Side-chain substitutions in a nanobody against a DUF1330 protein

A surface rich in alanine, proline and isoleucine offers a binder few charged handles. Its shallow nonpolar patches have to be covered closely, while the polar groups among them need partners to replace the water that binding displaces. Such a site, formed mainly by helices and adjoining strands, lies on a DUF1330 domain-containing protein from Bradyrhizobium jicamae.

Target sequence: MPKGYFLSEVDVANTEAYEAYRTRVLPTVEKFGGRFLVRGGQPQAIEGGGFANRVIVIEFDSPEQVMAWYNCSEYQAIVPIRHANAITRAACLIGA

Starting nanobody: QVQLQESGGGLVQPGGSLRLSCAASGSTSNINGMGWYRQVPGKERELVATILRDGRTKFADSARGRFTISRGNAKNTVYLQMNNLKPEDTAVYYCWSFSLSGGGEITWGQGTQVTVSS

Computed backbone of the complex, before any changes:
């Protein structure tokens, strides 16, 4: 059964304000059995360019579990904090 | 504590336009971002547009090219200009804000109905 991954590129607009999201998101991830594999990552471009200043990778037991977490009421209650303080794009990935 | 007041919703024909307003009052000095979500009954609330304190904006794919978001002079009012409206834009539109007060607070408005009907 392949793992699921939440991949997010985050361009933080206000570090202090974004911290309110960072401290609140961790319990929601843990409740769904997720773990951070990359939390920021300090991306250094090799080719292509245009990378955000933070990359997040969270591993879950399945792609379905990624979506269950993302759509859960606890996470959805805090996602506006991320939307107010960062420009993001995110995807659910199927592991190998 | 921040309070949000939406206005500007209503009934419009396909292809029409509406302008939604959201005015914030109360402890507004630490508002860091504002924006709009929408919700169709029976579905989850989804982002429509956001405007950050530094002026950058983001839109849902369904809104790109048709909607714009802007701030009023006092920075405590946000406008959503909605052009070329389609039936699938029918929803309750909620203003929201994020304030740094008290370690970070989200405030939601009461919602304003937008109905696009032939």
């Amino acid at each position: 059964m392949p793992k699921g991954y939440f991949l997010s590129e985050v361009d933080v607009a206000n570090t202090e304000a974004y911290e309110a999201y960072r401290t609140r998101v961790l319990p929601t991830v843990e409740k769904f059995g997720g773990r951070f594999l990359v939390r920021g990552g300090q991306p250094q471009a090799i080719e292509g360019g245009g990378f955000a200043n933070r990359v997040i990778v969270i591993e879950f037991d399945s792609p379905e579990q990624v979506m269950a977490w993302y759509n859960c009421s606890e996470y959805q209650a805090i996602v506006p904090i991320r939307h107010a303080n960062a420009i993001t794009r995110a995807a659910c990935l199927i592991g190998a | 504590q921040v309070q949000l007041q939406e206005s500007g919703g209503g009934l419009v024909q396909p292809g029409g336009s509406l302008r939604l307003s959201c005015a914030a009052s109360g402890s507004t000095s630490n508002i860091n971002g504002m924006g709009w979500y929408r919700q169709v009954p029976g579905k989850e609330r989804e982002l429509v547009a956001t405007i950050l304190r530094d002026g950058r904006t983001k839109f849902a794919d369904s809104a790109r090219g048709r909607f714009t978001i802007s701030r009023g002079n006092a920075k405590n009012t946000v406008y959503l200009q909605m052009n070329n409206l389609k039936p699938e834009d029918t929803a309750v539109y909620y203003c929201w804000s994020f304030s740094l007060s008290g370690g970070g607070e989200i405030t939601w408005g009461q919602g304003t109905q937008v109905t696009v009907s032939s």

The structures were computed, and every statement about binding is a prediction drawn from a modeled interface rather than a measurement. Residues are numbered sequentially along each chain, without an antibody numbering scheme.

In the starting design, the nanobody's framework residues Tyr37, Leu47 and Trp108 lay against the target's Pro80 and His83. Its second binding loop, CDR2, covered target residues 83 to 88 and formed a salt bridge from Arg56 to the target's Asp11. CDR1 contributed a hydrogen bond, and CDR3 spanned the helices. This design was the first lead, and each candidate was made from the current lead and compared with it.

Candidate 1. Leu52 to Phe in CDR2, with Phe98 to Tyr in CDR3, was predicted to diminish binding. Leu52 had covered the target's Ala84 through Ile87, and Phe98 had bridged two helices. The variant could not be placed reliably on the target. A rigid ring may have been too bulky at 52, but the paired substitutions left the cause open.

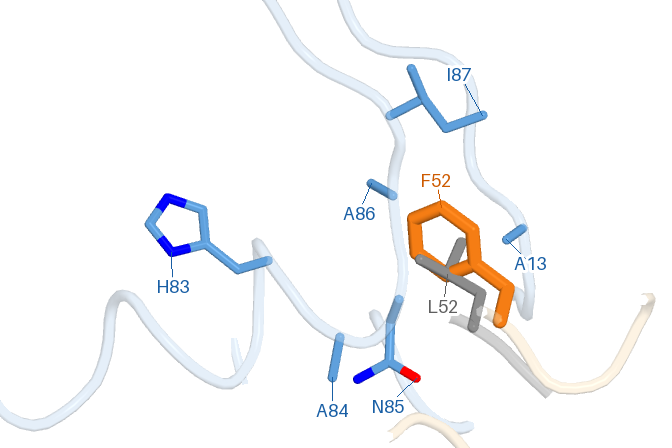
Leu52 to Phe near target Ala84 to Ile87, with the old side chain gray, the new one orange and target residues blue. Each close-up shows one of several predicted models, with close polar atoms joined by dashes; a bond that most other predictions lack is treated as absent in the text.

Candidate 2. Leu52 to Arg made binding far less likely, by the model. No dependable bound arrangement emerged. Leucine had rested on a largely nonpolar patch that included the target's Ala84 and Ile87, where a long, charged side chain would probably be difficult to bury.

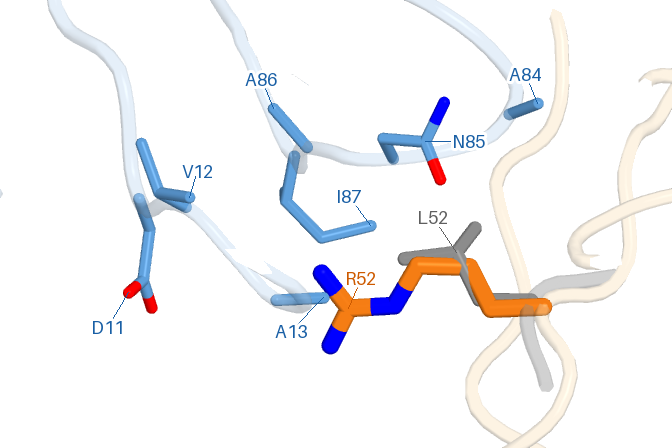
Leu52 to Arg, laid onto the earlier pose, near target Asp11, Ala84 and Ile87.

Candidate 3. Phe98 to Tyr and Leu100 to Met, both in CDR3, were predicted to boost binding, and the pair entered the current lead. Tyr98 kept the target's Ile81, Ala84 and Asn85 but gave up Ala17 and Ala20. The longer, flexible Met100 reached Glu16 as well as Ala17. The nanobody also lost backbone hydrogen bonds from Gly103 and Gly104 to the target's Arg24, and Tyr37 left Pro80. The contacts therefore did not readily explain the gain, and neither substitution could be credited alone.

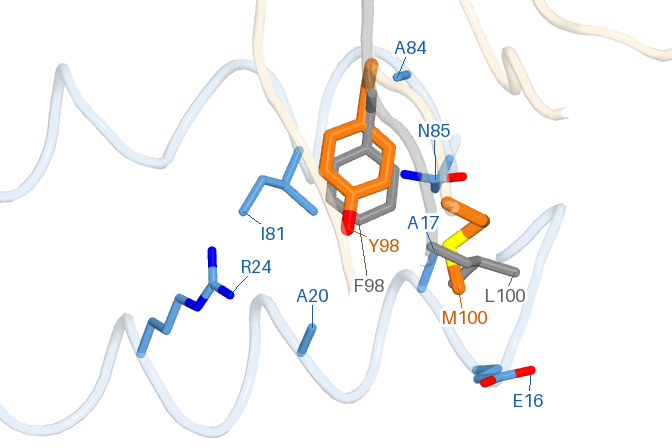
Phe98 to Tyr and Leu100 to Met beside target Glu16, Ala17, Ile81, Ala84 and Asn85.

Candidate 4. With Gly33 to Met in CDR1, predicted binding fell sharply. Glycine had only grazed the target's Ala84, and the methionine variant had no credible placement. What looked like an unused position may have been one where the absence of a side chain allowed close approach.

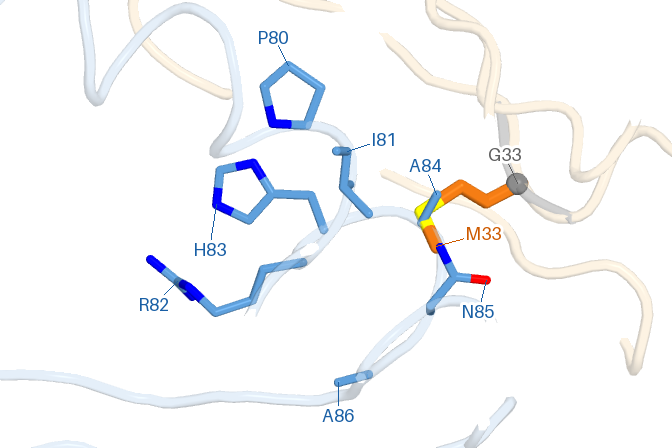
Gly33 to Met, laid onto the earlier pose, near target His83, Ala84 and Asn85.

Candidate 5. Asn32 to Ala in CDR1 was less likely to bind, by the model. The asparagine amide had hydrogen-bonded to the target's Asn85, whereas the alanine methyl merely brushed Ala84 and Asn85. Framework Glu44 also left the target's Asn71. The missing hydrogen bond was the most direct explanation.

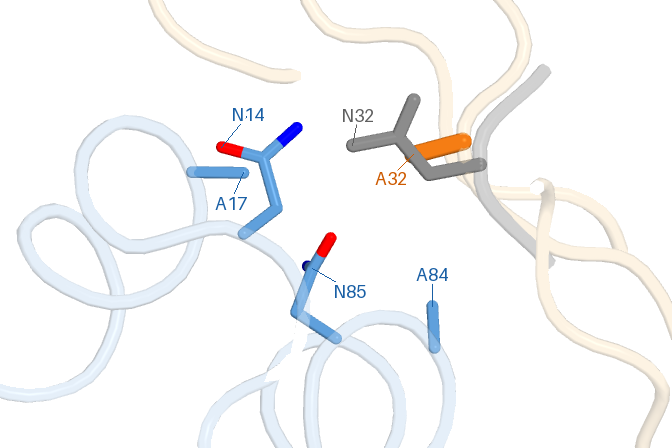
Asn32 to Ala beside target Ala84 and Asn85.

Candidate 6. Leu52 to Ile and Lys58 to Gln, both in CDR2, gave a large predicted boost to binding and were carried into the current lead. Ile52 made a narrower contact than leucine, confined to the target's Ala84 and Ile87. Lys58 had hydrogen-bonded to the backbone of Thr88, and Gln58 bonded to the backbones of His83, Ala86 and Thr88 while still resting on Ile87. An amide can both donate and accept hydrogen bonds, which plausibly suited this exposed backbone, although the two substitutions shared the result. The nanobody's Tyr37 regained Pro80, while its Glu44 and Ile106 lost Asn71 and Ile81, respectively.

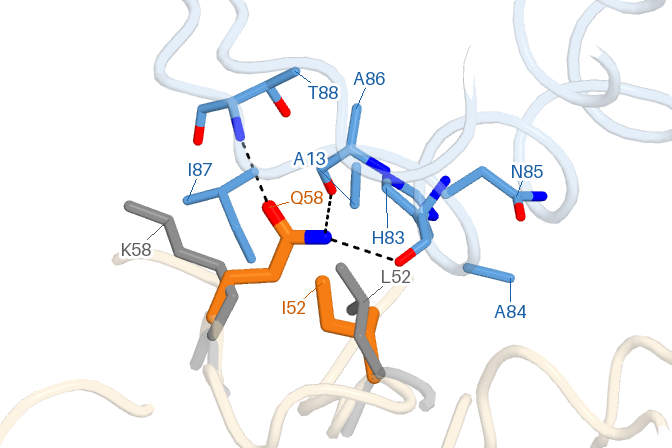
Leu52 to Ile and Lys58 to Gln along target His83 to Thr88.

Candidate 7. Asn32 to Ile in CDR1, with Asp54 to Leu in CDR2, was predicted to diminish binding greatly. The model found no trustworthy complex. Isoleucine could not supply the side-chain hydrogen bond to the target's Asn85, and Asp54 had scarcely reached Ala13, so leucine there may have added nonpolar surface with little to cover.

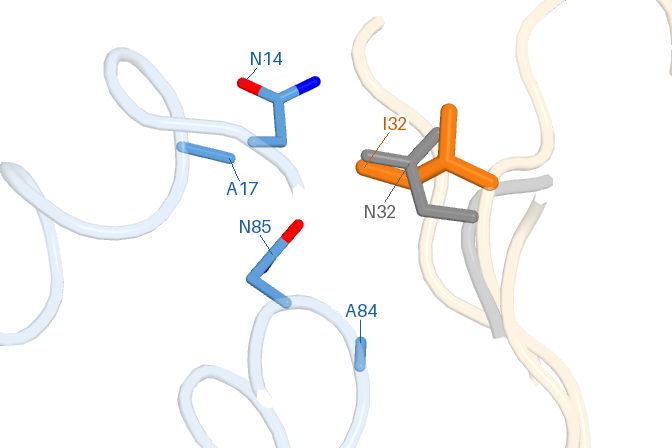
Asn32 to Ile near target Asn14, Ala84 and Asn85.

Candidate 8. Tyr98 to His and Met100 to His lowered the modeled likelihood of binding. His98 stayed on the target's Ile81 and Ala84 and formed a hydrogen bond to Asn85. His100, however, only skimmed Asn14 and Ala17, where methionine had lain against Glu16 and Ala17. Added packing by the nanobody's Asn32 and Ile106 evidently did not compensate.

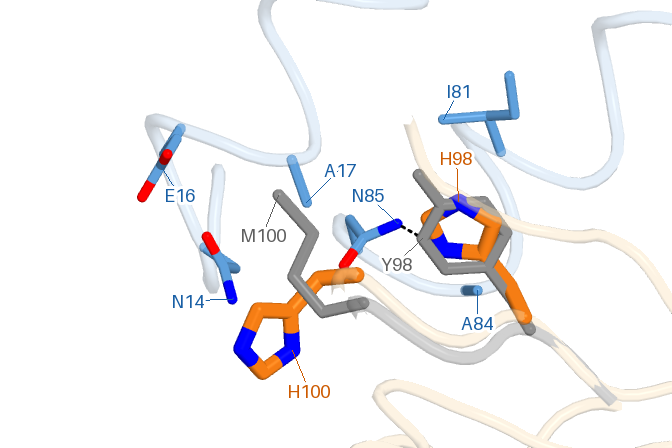
Tyr98 to His and Met100 to His beside target Glu16, Ala17, Ile81 and Asn85.

Candidate 9. Gly33 to Ser, with Thr50 to Pro in CDR2, was far less likely to bind, by the model. Ser33 packed on the target's Ala84 and hydrogen-bonded to its backbone, but Pro50 lost most of threonine's contact with His83. The nanobody's Gln58 also lost its bond to Ala86, and Trp96 left Pro80. Proline may have distorted the start of CDR2, or serine may have wedged the surfaces apart.

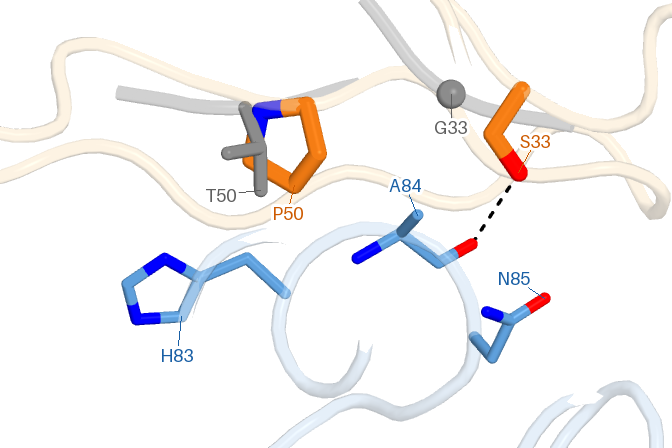
Gly33 to Ser and Thr50 to Pro beside target His83 and Ala84.

Candidate 10. Gly33 to Asp and Thr50 to Asp greatly diminished predicted binding. The original residues had faced the target's Ala84 and His83, and the variant settled into no convincing position. Two carboxylates so near the center of the interface would probably be costly to strip of water.

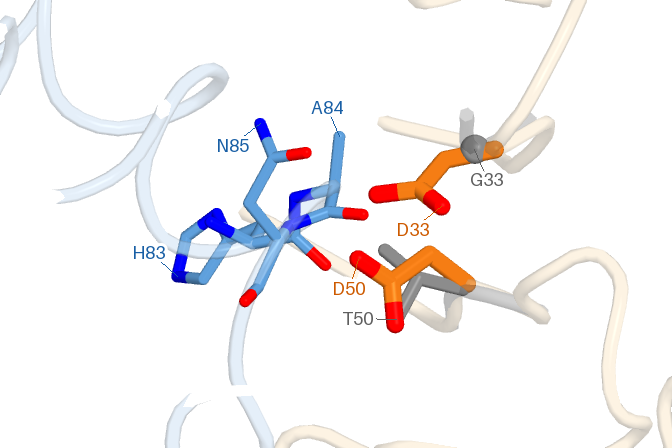
Gly33 to Asp and Thr50 to Asp, laid onto the earlier pose, near target His83 and Ala84.

Candidate 11. Tyr98 to His, this time alone, was again predicted to diminish binding. Histidine kept the target's Ile81 and Ala84 and exchanged packing on Asn85 for a hydrogen bond. The nanobody's Asn32, Glu44 and Ile106 gained contacts, while Tyr37 stopped packing on His83. The smaller, more polar ring may have covered this patch less well, and a new hydrogen bond was no guarantee of improvement.

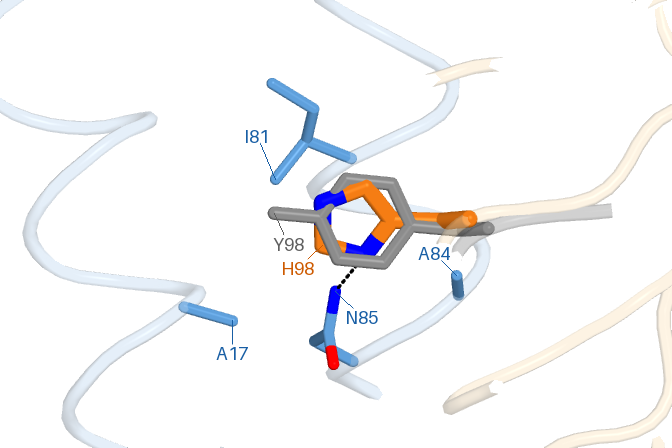
Tyr98 to His beside target Ile81, Ala84 and Asn85.

Candidate 12. Arg56 to Phe and Gln58 to Tyr, both in CDR2, made binding much less likely in the model. Both original residues had lain on the target's Ile87, and the variant could not be positioned with any certainty. Two aromatic rings may have crowded that strand, and tyrosine was unlikely to reproduce glutamine's backbone hydrogen bonds.

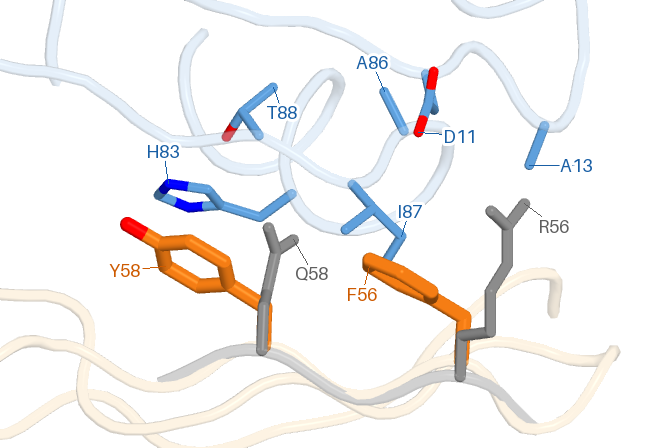
Arg56 to Phe and Gln58 to Tyr, laid onto the earlier pose, near target Asp11, Ile87 and Thr88.

Candidate 13. Gln58 to Lys and Met100 to Leu restored two starting residues and were predicted to diminish binding severely. Lys58 kept the target's Ile87 and the bond to Thr88 but lost the bonds to His83 and Ala86. Leu100 retained Ala17 but not Glu16. Because Ile52 and Tyr98 were still present, the result suggested that Gln58, Met100 or both had mattered in the earlier gains.

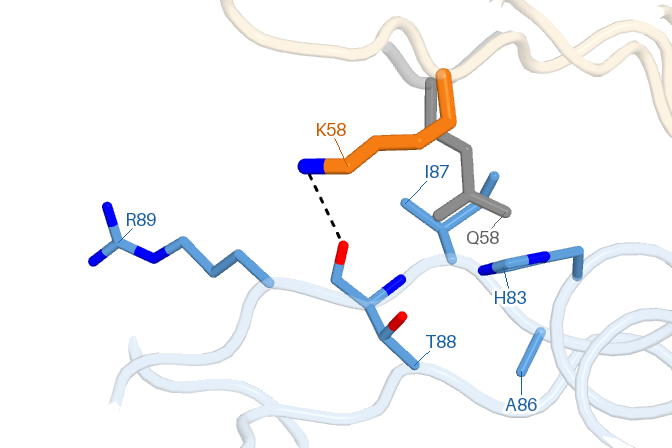
Gln58 to Lys beside target His83, Ala86, Ile87 and Thr88.

Candidate 14. Trp96 to Ala in CDR3 was more likely to bind, by the model, and became the current lead. Tryptophan had packed against the target's Pro80, His83 and Ala84, while alanine made no lasting contact. The nanobody's Gln58 now packed on His83, however, and Ile106 regained Ile81. Removing the large ring may have let neighboring side chains settle more closely onto the helix.

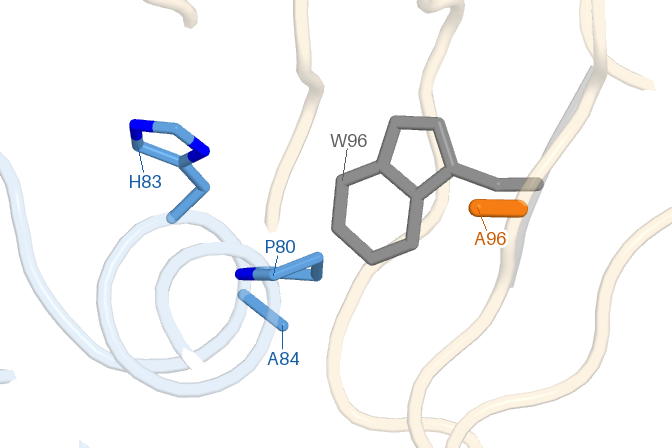
Trp96 to Ala facing target Pro80, His83 and Ala84.

Candidate 15. Tyr98 to Phe and Ile106 to Pro, both in CDR3, caused a steep drop in predicted binding. The nanobody shifted on the target. Phe98 lay on Pro80 and Ala84, having left Ile81 and Asn85, and Pro106 kept only a glancing contact with Pro80, where isoleucine had covered Pro80 and Ile81. The nanobody's Thr50 lost its hold on His83, as did the packing of Gln58. Phenylalanine had been accommodated in the starting design, making proline the likelier cause, though this was not tested separately.

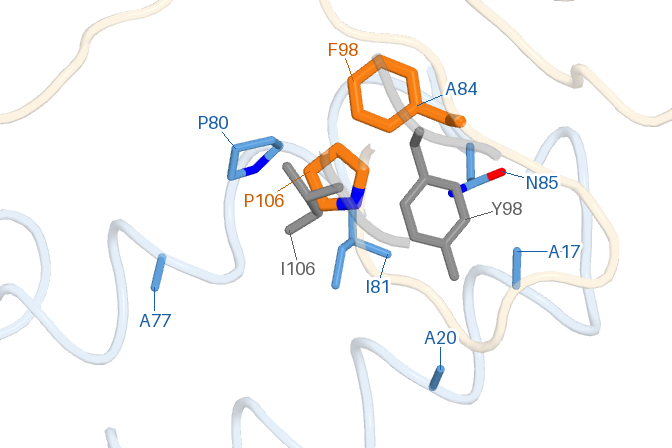
Tyr98 to Phe and Ile106 to Pro beside target Pro80, Ile81, Ala84 and Asn85.

Candidate 16. Ile52 to Asn and Thr57 to Asn, both in CDR2, were predicted to diminish binding substantially. No well-defined complex resulted. Thr57 had been at the fringe of the target's Ile87, whereas Ile52 had packed on both Ala84 and Ile87. Placing a polar amide on that nonpolar patch was the more probable problem.

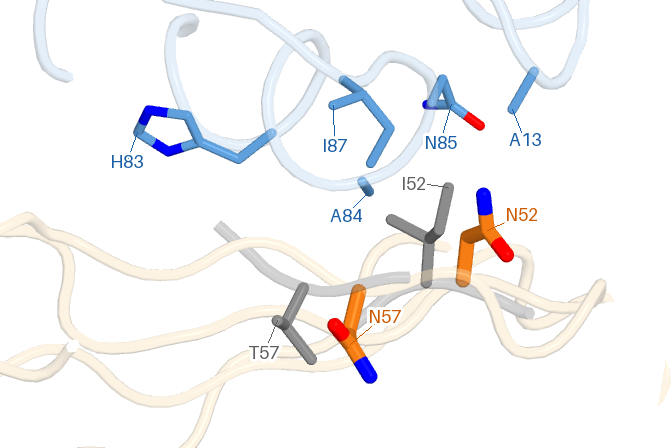
Ile52 to Asn and Thr57 to Asn near target Ala84 and Ile87.

Candidate 17. Gly33 to Leu, with Arg56 to Met, left the nanobody far less likely to bind, by the model. Its placement was again unresolved. Methionine might have imitated arginine's packing on the target's Ile87, but leucine probably lacked room opposite Ala84, consistent with the single methionine substitution at 33.

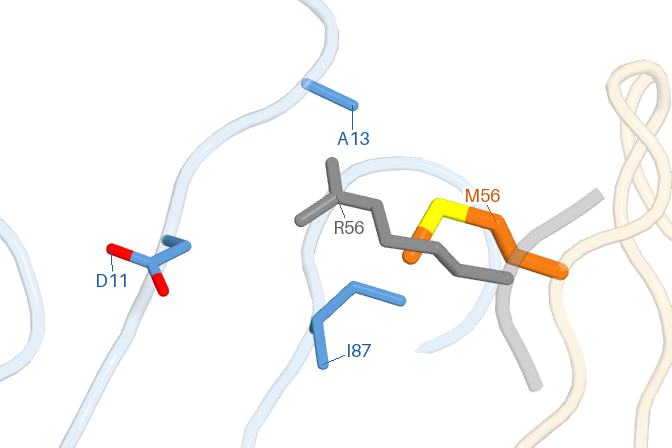
Arg56 to Met near target Asp11, Ala13 and Ile87.

Candidate 18. Gln58 to Arg was predicted to diminish binding markedly. Arginine packed on the target's Thr88 and kept the bond to its backbone, but lost the bonds to His83 and Ala86 and brought positive charge close to the target's Arg82. The nanobody's Thr50 also lost its bond to His83. This single substitution supported the inference that a neutral amide suited position 58 better than a long cation.

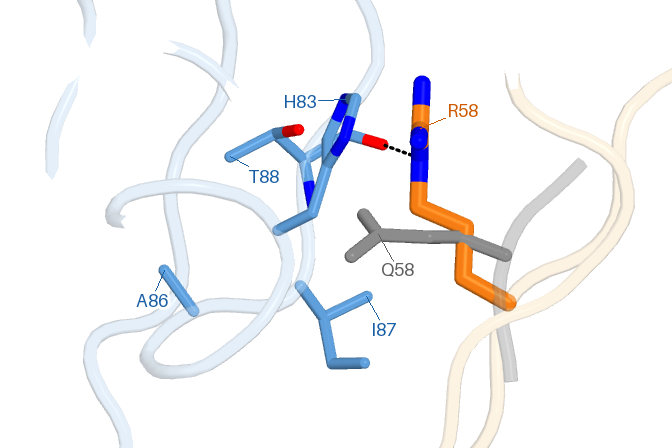
Gln58 to Arg beside target His83, Ala86, Ile87 and Thr88.

Candidate 14 was the best design overall. It carried Leu52 to Ile, Lys58 to Gln, Trp96 to Ala, Phe98 to Tyr and Leu100 to Met. Its interface was modeled with confidence, and it was predicted to bind far better than the starting nanobody.

Final nanobody: QVQLQESGGGLVQPGGSLRLSCAASGSTSNINGMGWYRQVPGKERELVATIIRDGRTQFADSARGRFTISRGNAKNTVYLQMNNLKPEDTAVYYCASYSMSGGGEITWGQGTQVTVSS

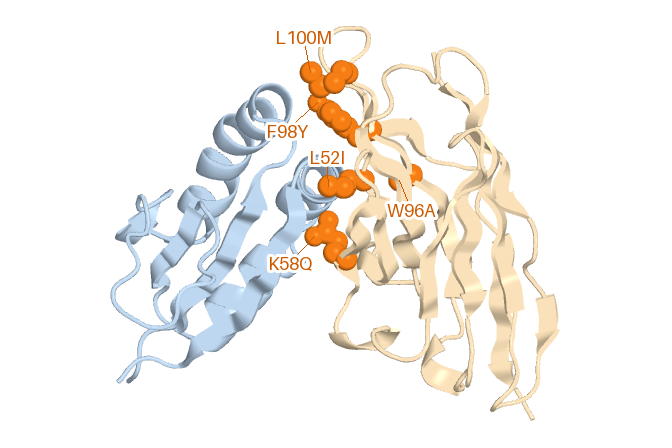
The final complex, with the target pale blue, the nanobody pale orange and the side chains that differ from the start as orange spheres.

The predictions favored a binder that fitted closely along target residues 80 to 88 and paired with their exposed backbone. Glutamine at nanobody position 58 bonded to the target's His83, Ala86 and Thr88, while Thr50 bonded to His83 and Asn32 to Asn85. Around these bonds, the favored packing came from a branched nonpolar residue at 52 on Ala84 and Ile87, tyrosine at 98 on Ile81, Ala84 and Asn85, and methionine at 100 on Glu16 and Ala17. The nanobody's Tyr37, Leu47, Ile106 and Trp108 covered Pro80 and His83 between them. Small residues were preferred at two positions, glycine at 33 and alanine at 96.

The predictions argued against bulk at 33, arginine at 52 or 58, histidine at 98 and loss of the amide at 32. On the weaker evidence of paired substitutions, they also disfavored proline at 50 or 106, aspartate at 33 and 50, phenylalanine or asparagine at 52, and aromatic rings at 56 and 58.